Substitutions in a nanobody against a possible Lhr family helicase

The target is a possible phage-associated Lhr family helicase from Pseudomonadota, or perhaps one domain of it.

Target sequence: MLSYHFTKTQDNDSGIIYISTEFQIVNVTYMAIFSDDKDTLLFLEQDPTIAEIIQHKKTHSIKFAVKEYIETGNEDLYASPLNHQFGKTEIKALKSHLEKLVYEHYLLFKPDCYVFVADRPSLARMYSKMCCNPSSFMSDFETVSNLGDQQDCFIIKTPTYTGGNNEKNDRR

Starting nanobody, numbered sequentially along the chain: QLQLVESGGGLVQAGGSMRLSCAASRNVGSLYVGWHRQAPGKQRELVAKILFKFRNYADSVKGRFTISRDNTKNTVYLQMNSLKVEDTAVYYCAARLSRRRPAYWGQGTQVTVSS

Backbone model:
């Protein structure tokens, strides 16, 4: 039974299709957005280390923010809500939600990998902890952390990911 | 890489309207795209931004300015109505993958609102 409702939207202005879902932590609603837009992936592939992992793979990028900040135009889309203190418990809840979101999206869409680009250093630290201490249901997923010149890119390889190498010389 | 070219600026009387264009060398639909402005002696400020279907505006321009895009031309627009003298500035288009990564900036286009 899935915990999240995923909504498919085609943005008429850009023509981009994205998948979104919402979740709550302490009365704050977050929105997560999954996108497989080729032009976004091309910007990531300019880094050879990232390109080696995601090139020729079905890849989805993930963005998330507090829903109200998106709707009101707050410039810090990842800032904590002013009326809520975010401590260790709330950070753990966010990590758990993000892991479950990835797992359930994978059950539906089966991409080869997921890419997170951290907008803030604190978010990069949370992604790093998520990658180092995965929940048991993520045991068949593999993570690569701190990619890019700013060490802000994180990749989750799914069970569908094959270690394909186009330069294999000994194939039979 | 990504190139952004603004156009559409010029001289306009207060109360008038003007549309700015930001032509991109590739699709920017899944990037954070924003219009910023810088008046003489002031810091550059965000005016409007668009990400997917979500559009956001500075309080000083809400109800007067509208950000939009044309996906067939890789172009983001800023429609400016009910212009005021204080809207006089150089307007810049910027696009970025995330807030931590460097933005790609256009060269800017001058908007001058005369009383």

Everything said here about structures and binding outcomes comes from computation, not measurement.

The first trial pairs F52->G in the binder's CDR2 with S98->V in CDR3. F52 lies against target I16, Y18, I33 and S35, while S98 only grazes target V117 and D119. The result is a predicted loss against the parent sequence, the best design so far, and the variant cannot be placed reliably. Stripping an aromatic ring from a largely hydrophobic strand surface is a plausible cause, though valine may contribute.

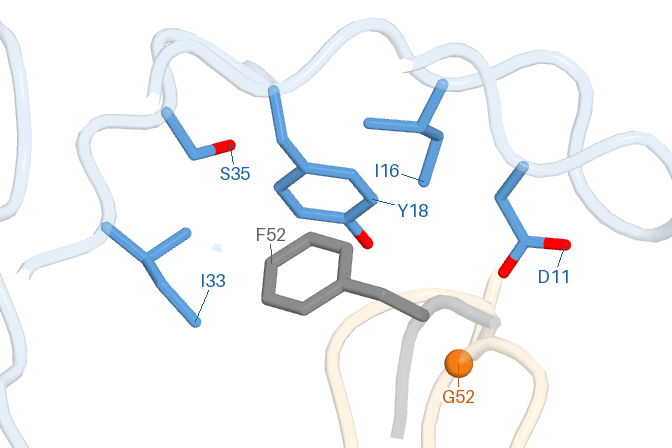
F52->G near target I16, Y18, I33 and S35, with the old side chain gray, the new one orange and target residues blue. In every panel, a dashed line is a polar contact in that particular model; the text goes by what most predictions agree on, which may be fewer bonds.

The second trial makes L97->R and Y104->I in CDR3. L97 touches target L44 and hydrogen-bonds through its backbone to target K63; Y104 rests on target F43. The variant scores below the parent sequence, with no dependable pose. Arginine may be ill suited to a spot beside a leucine and a lysine, but the two effects cannot be separated.

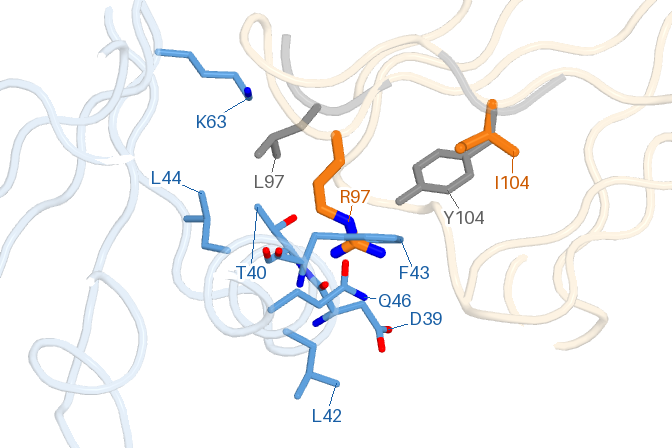
L97->R and Y104->I, laid onto the parent's pose, near target F43, L44 and K63.

Next come G29->A in CDR1 and R101->S in CDR3. G29 brushes target S14 and I16, and R101 forms a salt bridge with target D152. A predicted loss follows, and the binder's position becomes uncertain. Serine cannot replace the charge pairing, and alanine might also restrict a backbone shape that glycine allows.

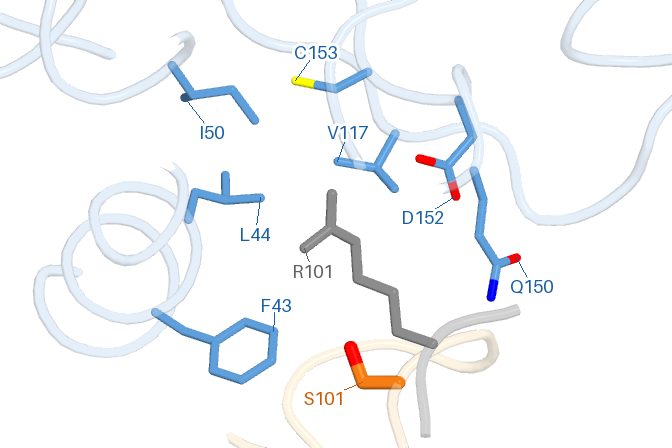
R101->S near target L44, Q150 and D152.

The fourth trial is R99->S alone. This CDR3 arginine lies along target E75, D76 and D119, hydrogen-bonding to the E75 backbone and, through its own backbone, to D119. The variant scores about level with the parent sequence, which is retained. Serine keeps the bond to D119 and adds another to that residue's backbone, perhaps offsetting the lost reach to E75 and D76.

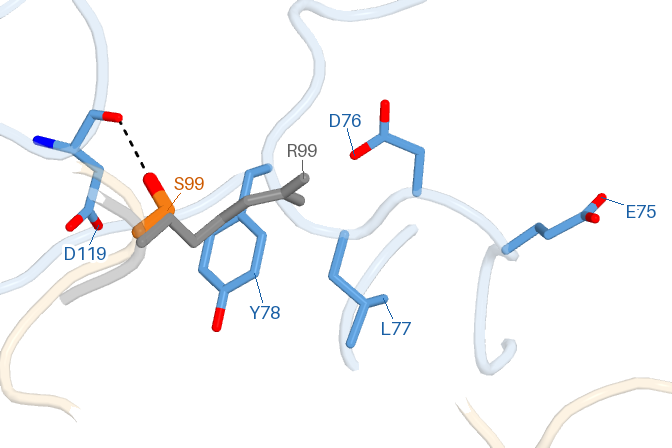
R99->S near target E75, D76 and D119.

The fifth trial combines S98->Y and Y104->S, replacing a serine at the edge of target V117 and D119 and a tyrosine on target F43. The prediction hardly moves, and neither is kept. Y98 settles against V117 and D119, S104 has no stable contact, and binder L97 now meets F43. Packing gained in one place may balance packing lost in another.

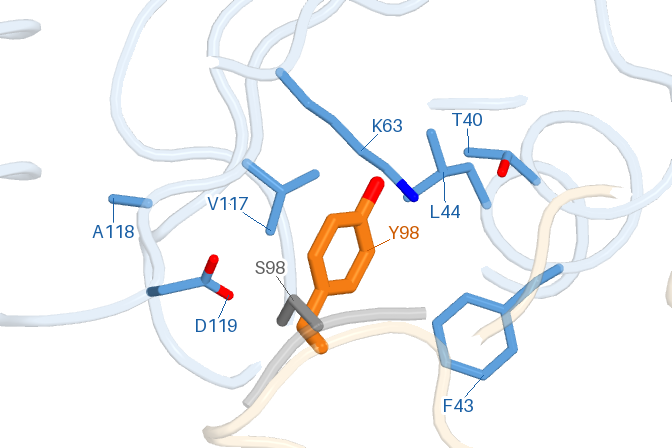
S98->Y near target V117, A118 and D119.

In the sixth trial, K49->H in CDR2 accompanies S98->R. K49 touches target G73 and hydrogen-bonds to the target N74 backbone; S98 skims target V117 and D119. This is a predicted loss, without a trustworthy pose. The N74 bond also disappears in the fourth trial at no evident cost, so its removal alone is an unlikely explanation.

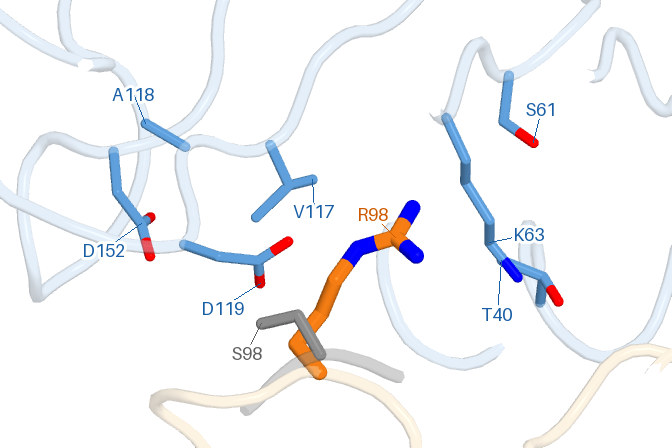
S98->R near target V117, D119 and D152.

The seventh trial alters CDR1 with R26->W and S30->G. R26 leans on target F43, and S30 hydrogen-bonds to target D37 and T40. The outcome is essentially unchanged, so the parent sequence stays. W26 makes only glancing contact with target D39 and Q46, while G30 bonds to T40 through its backbone. Neither original side chain appears essential here.

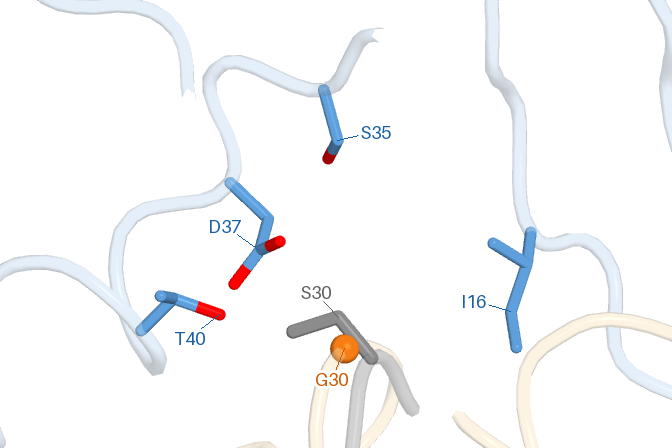
S30->G near target D37 and T40.

The eighth trial makes R100->L and R101->K in CDR3. R100 lies against target D119, R120 and P121, and R101 pairs with target D152. The variant roughly ties with the parent sequence and is set aside. Leucine covers target A118, D119 and R120, and lysine preserves the salt bridge, suggesting that each can do its predecessor's job.

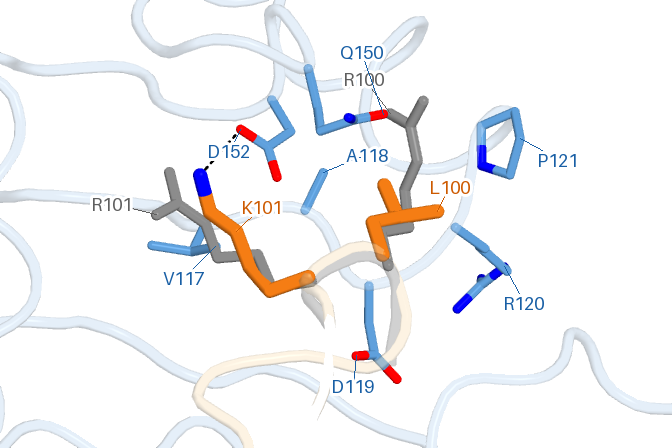
R100->L and R101->K near target D119, R120 and D152.

S98->H and Y104->F make up the ninth trial, again changing the light contact with target V117 and D119 and the ring on target F43. The pair scores below the parent sequence and yields no reliable pose. The contacts do not explain this, since tyrosine at 98 and serine at 104 are tolerated together.

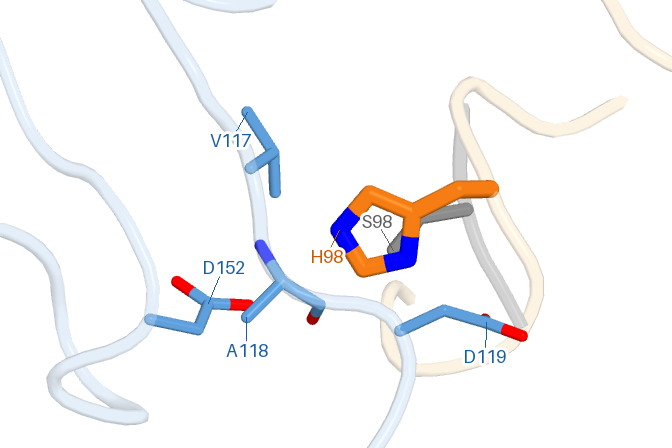
S98->H near target V117, A118 and D119.

The tenth trial joins S30->K to F52->W. S30 bonds to target D37 and T40, and F52 sits on the target strands around I16 and I33. The outcome is a predicted loss, with the binding mode unresolved. Tryptophan may be too bulky for this surface, or lysine may fit poorly where serine sat.

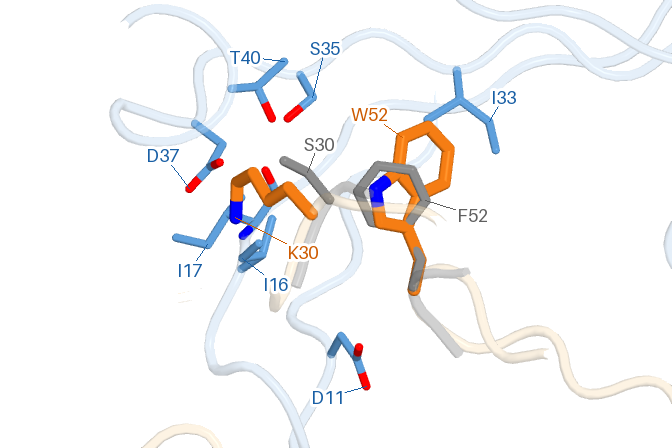
S30->K and F52->W, laid onto the parent's pose, near target I16, I33, D37 and T40.

The eleventh trial applies F52->A and Y104->F to the rings facing the target's I16, Y18 and I33 patch and its F43, respectively. It scores below the parent sequence, and no convincing complex emerges. Alanine would leave the patch poorly covered, but Y104->F also appears in the ninth trial's loss, so either could be responsible.

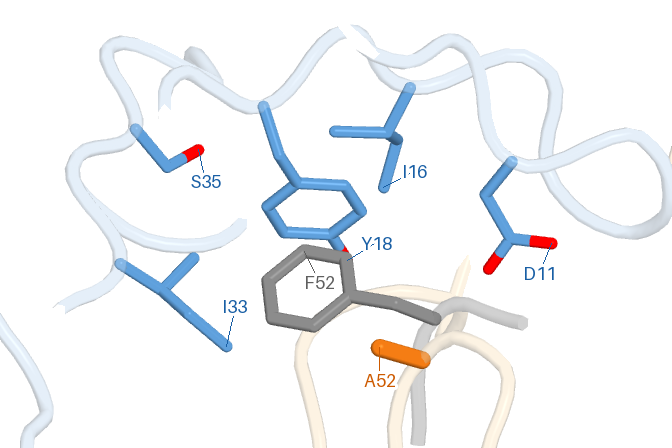
F52->A near target I16, Y18 and I33.

The twelfth trial introduces S30->Y and R101->W, where serine bonds to target D37 and T40 and arginine pairs with target D152. There is no clear predicted change, and neither is adopted. Y30 lies against target I16, D37 and T40, while W101 touches target L44 and hydrogen-bonds to D152. Binder R100 takes over the salt bridge, which may cushion the loss of charge at 101.

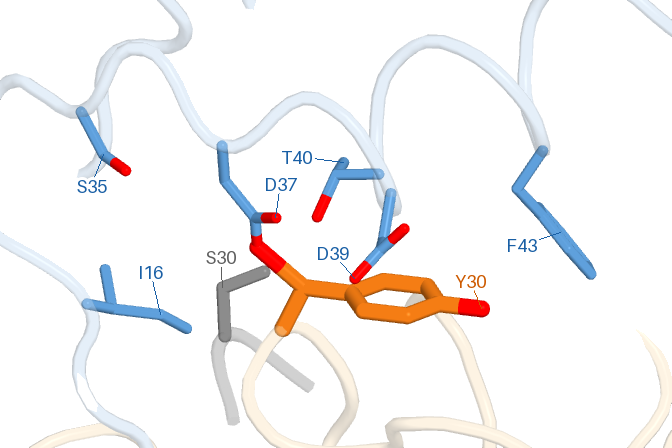
S30->Y near target I16, D37 and T40.

The thirteenth trial is the single CDR1 substitution L31->N, at a leucine resting on target F43. It brings a predicted gain and becomes the parent sequence. Asparagine still touches F43 and adds a hydrogen bond to the target D39 backbone. Its amide probably helps by satisfying a polar group that leucine cannot. Elsewhere, binder N56 gains a bond to the target T72 backbone, and binder S30 lets go of target D37.

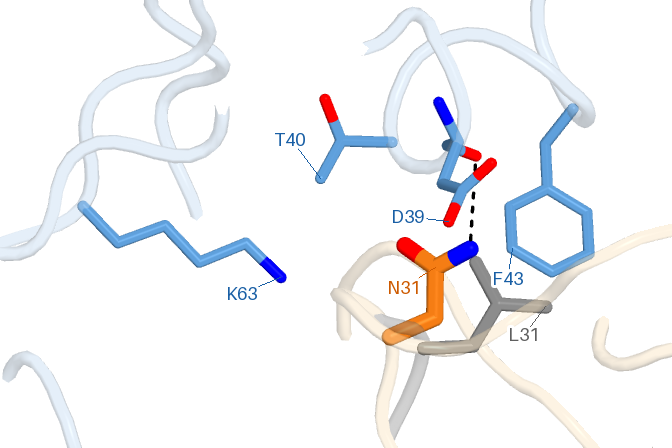
L31->N near target D39, T40 and F43.

The fourteenth trial changes CDR2 with K53->M and F54->V. In the parent sequence, K53 touches target Y18, and F54 touches target M31, I70 and E71. The predicted gain is large, and both are carried forward. M53 now lies against target D11 and I16, and V54 against target I70, G73 and L77, while binder L51 picks up target L77 and Y78. Removing a charge and shrinking its neighbor may let CDR2 seat better on these hydrophobic residues, though the credit belongs to the pair.

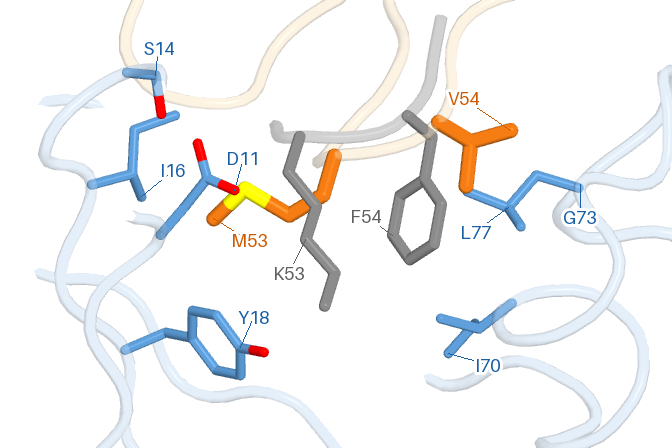
K53->M and F54->V, with the old binder laid onto the new pose, near target I16, Y18, I70 and L77.

The fifteenth trial makes V28->T in CDR1 and L51->I in CDR2. V28 scarcely reaches target K38, and L51 rests on target L77 and Y78. The variant scores above the parent sequence and replaces it. Both new residues keep the same partners, so their contacts do not explain the gain. A subtle repositioning may be involved, as binder R99 gains a bond to the target D119 backbone and binder Y104 meets target Q46.

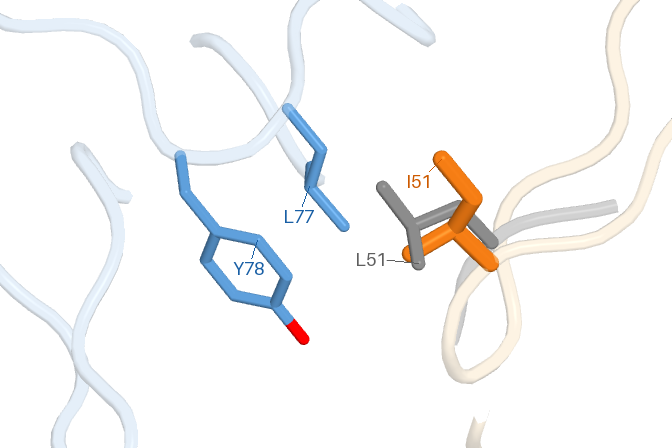
L51->I near target L77 and Y78.

The sixteenth trial combines G29->P with F52->L. G29 lightly contacts target I16, K38 and D39, and F52 now sits on target Y18, M31 and I33. The predicted loss is large, and the parent sequence stands. P29 meets target F43, L52 shifts to target L77, and binder M53 moves onto Y18 and I33. Binder N31 loses its bond to the D39 backbone. Proline may distort CDR1, leucine may fail to hold the strand surface, or both.

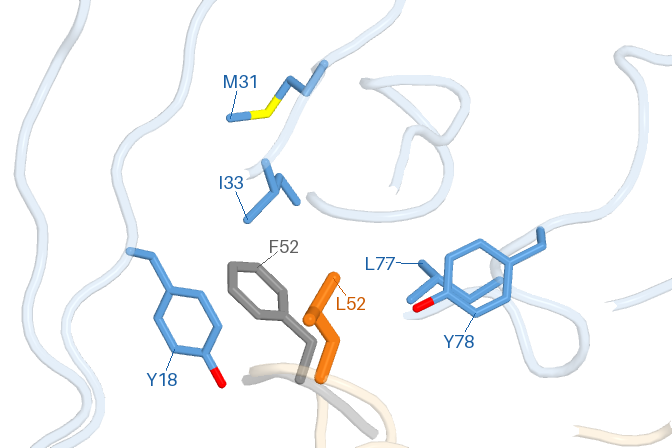
F52->L near target Y18, M31, I33 and L77.

The best design overall comes from the fifteenth trial and carries V28->T, L31->N, L51->I, K53->M and F54->V. It scores far above the starting nanobody, and its interface is predicted with confidence.

Final sequence: QLQLVESGGGLVQAGGSMRLSCAASRNTGSNYVGWHRQAPGKQRELVAKIIFMVRNYADSVKGRFTISRDNTKNTVYLQMNSLKVEDTAVYYCAARLSRRRPAYWGQGTQVTVSS

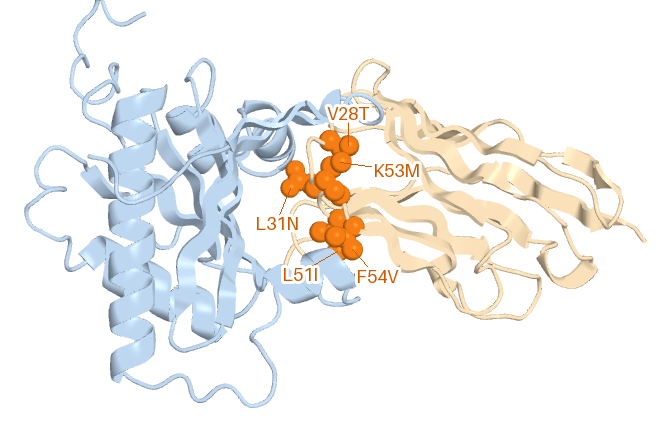
The final complex, with the target pale blue, the binder pale orange and side chains that differ from the start as orange spheres.

Against this target, the predictions favor a hydrophobic CDR2: binder I51 and V54 around target I70, L77 and Y78, M53 on target I16, and F52 on target Y18, M31 and I33. In CDR1 they favor asparagine over leucine at 31, where it hydrogen-bonds to the target's D39 backbone and K63 in the final model. In CDR3 they support keeping the nonpolar L97 by target L42 and F43, contact with target D119 from binder positions 99 and 100, and a positive side chain within reach of target D152. Binder positions 26, 99, 100 and 101 each accept some variation in the starting design.

The predictions argue against replacing binder F52 or G29, since every variant that does so loses, although each carries a second substitution. The same qualified caution applies to arginine at 97, lysine at 30 and serine at 101, and no variant altering binder S98 or Y104 gives a predicted gain.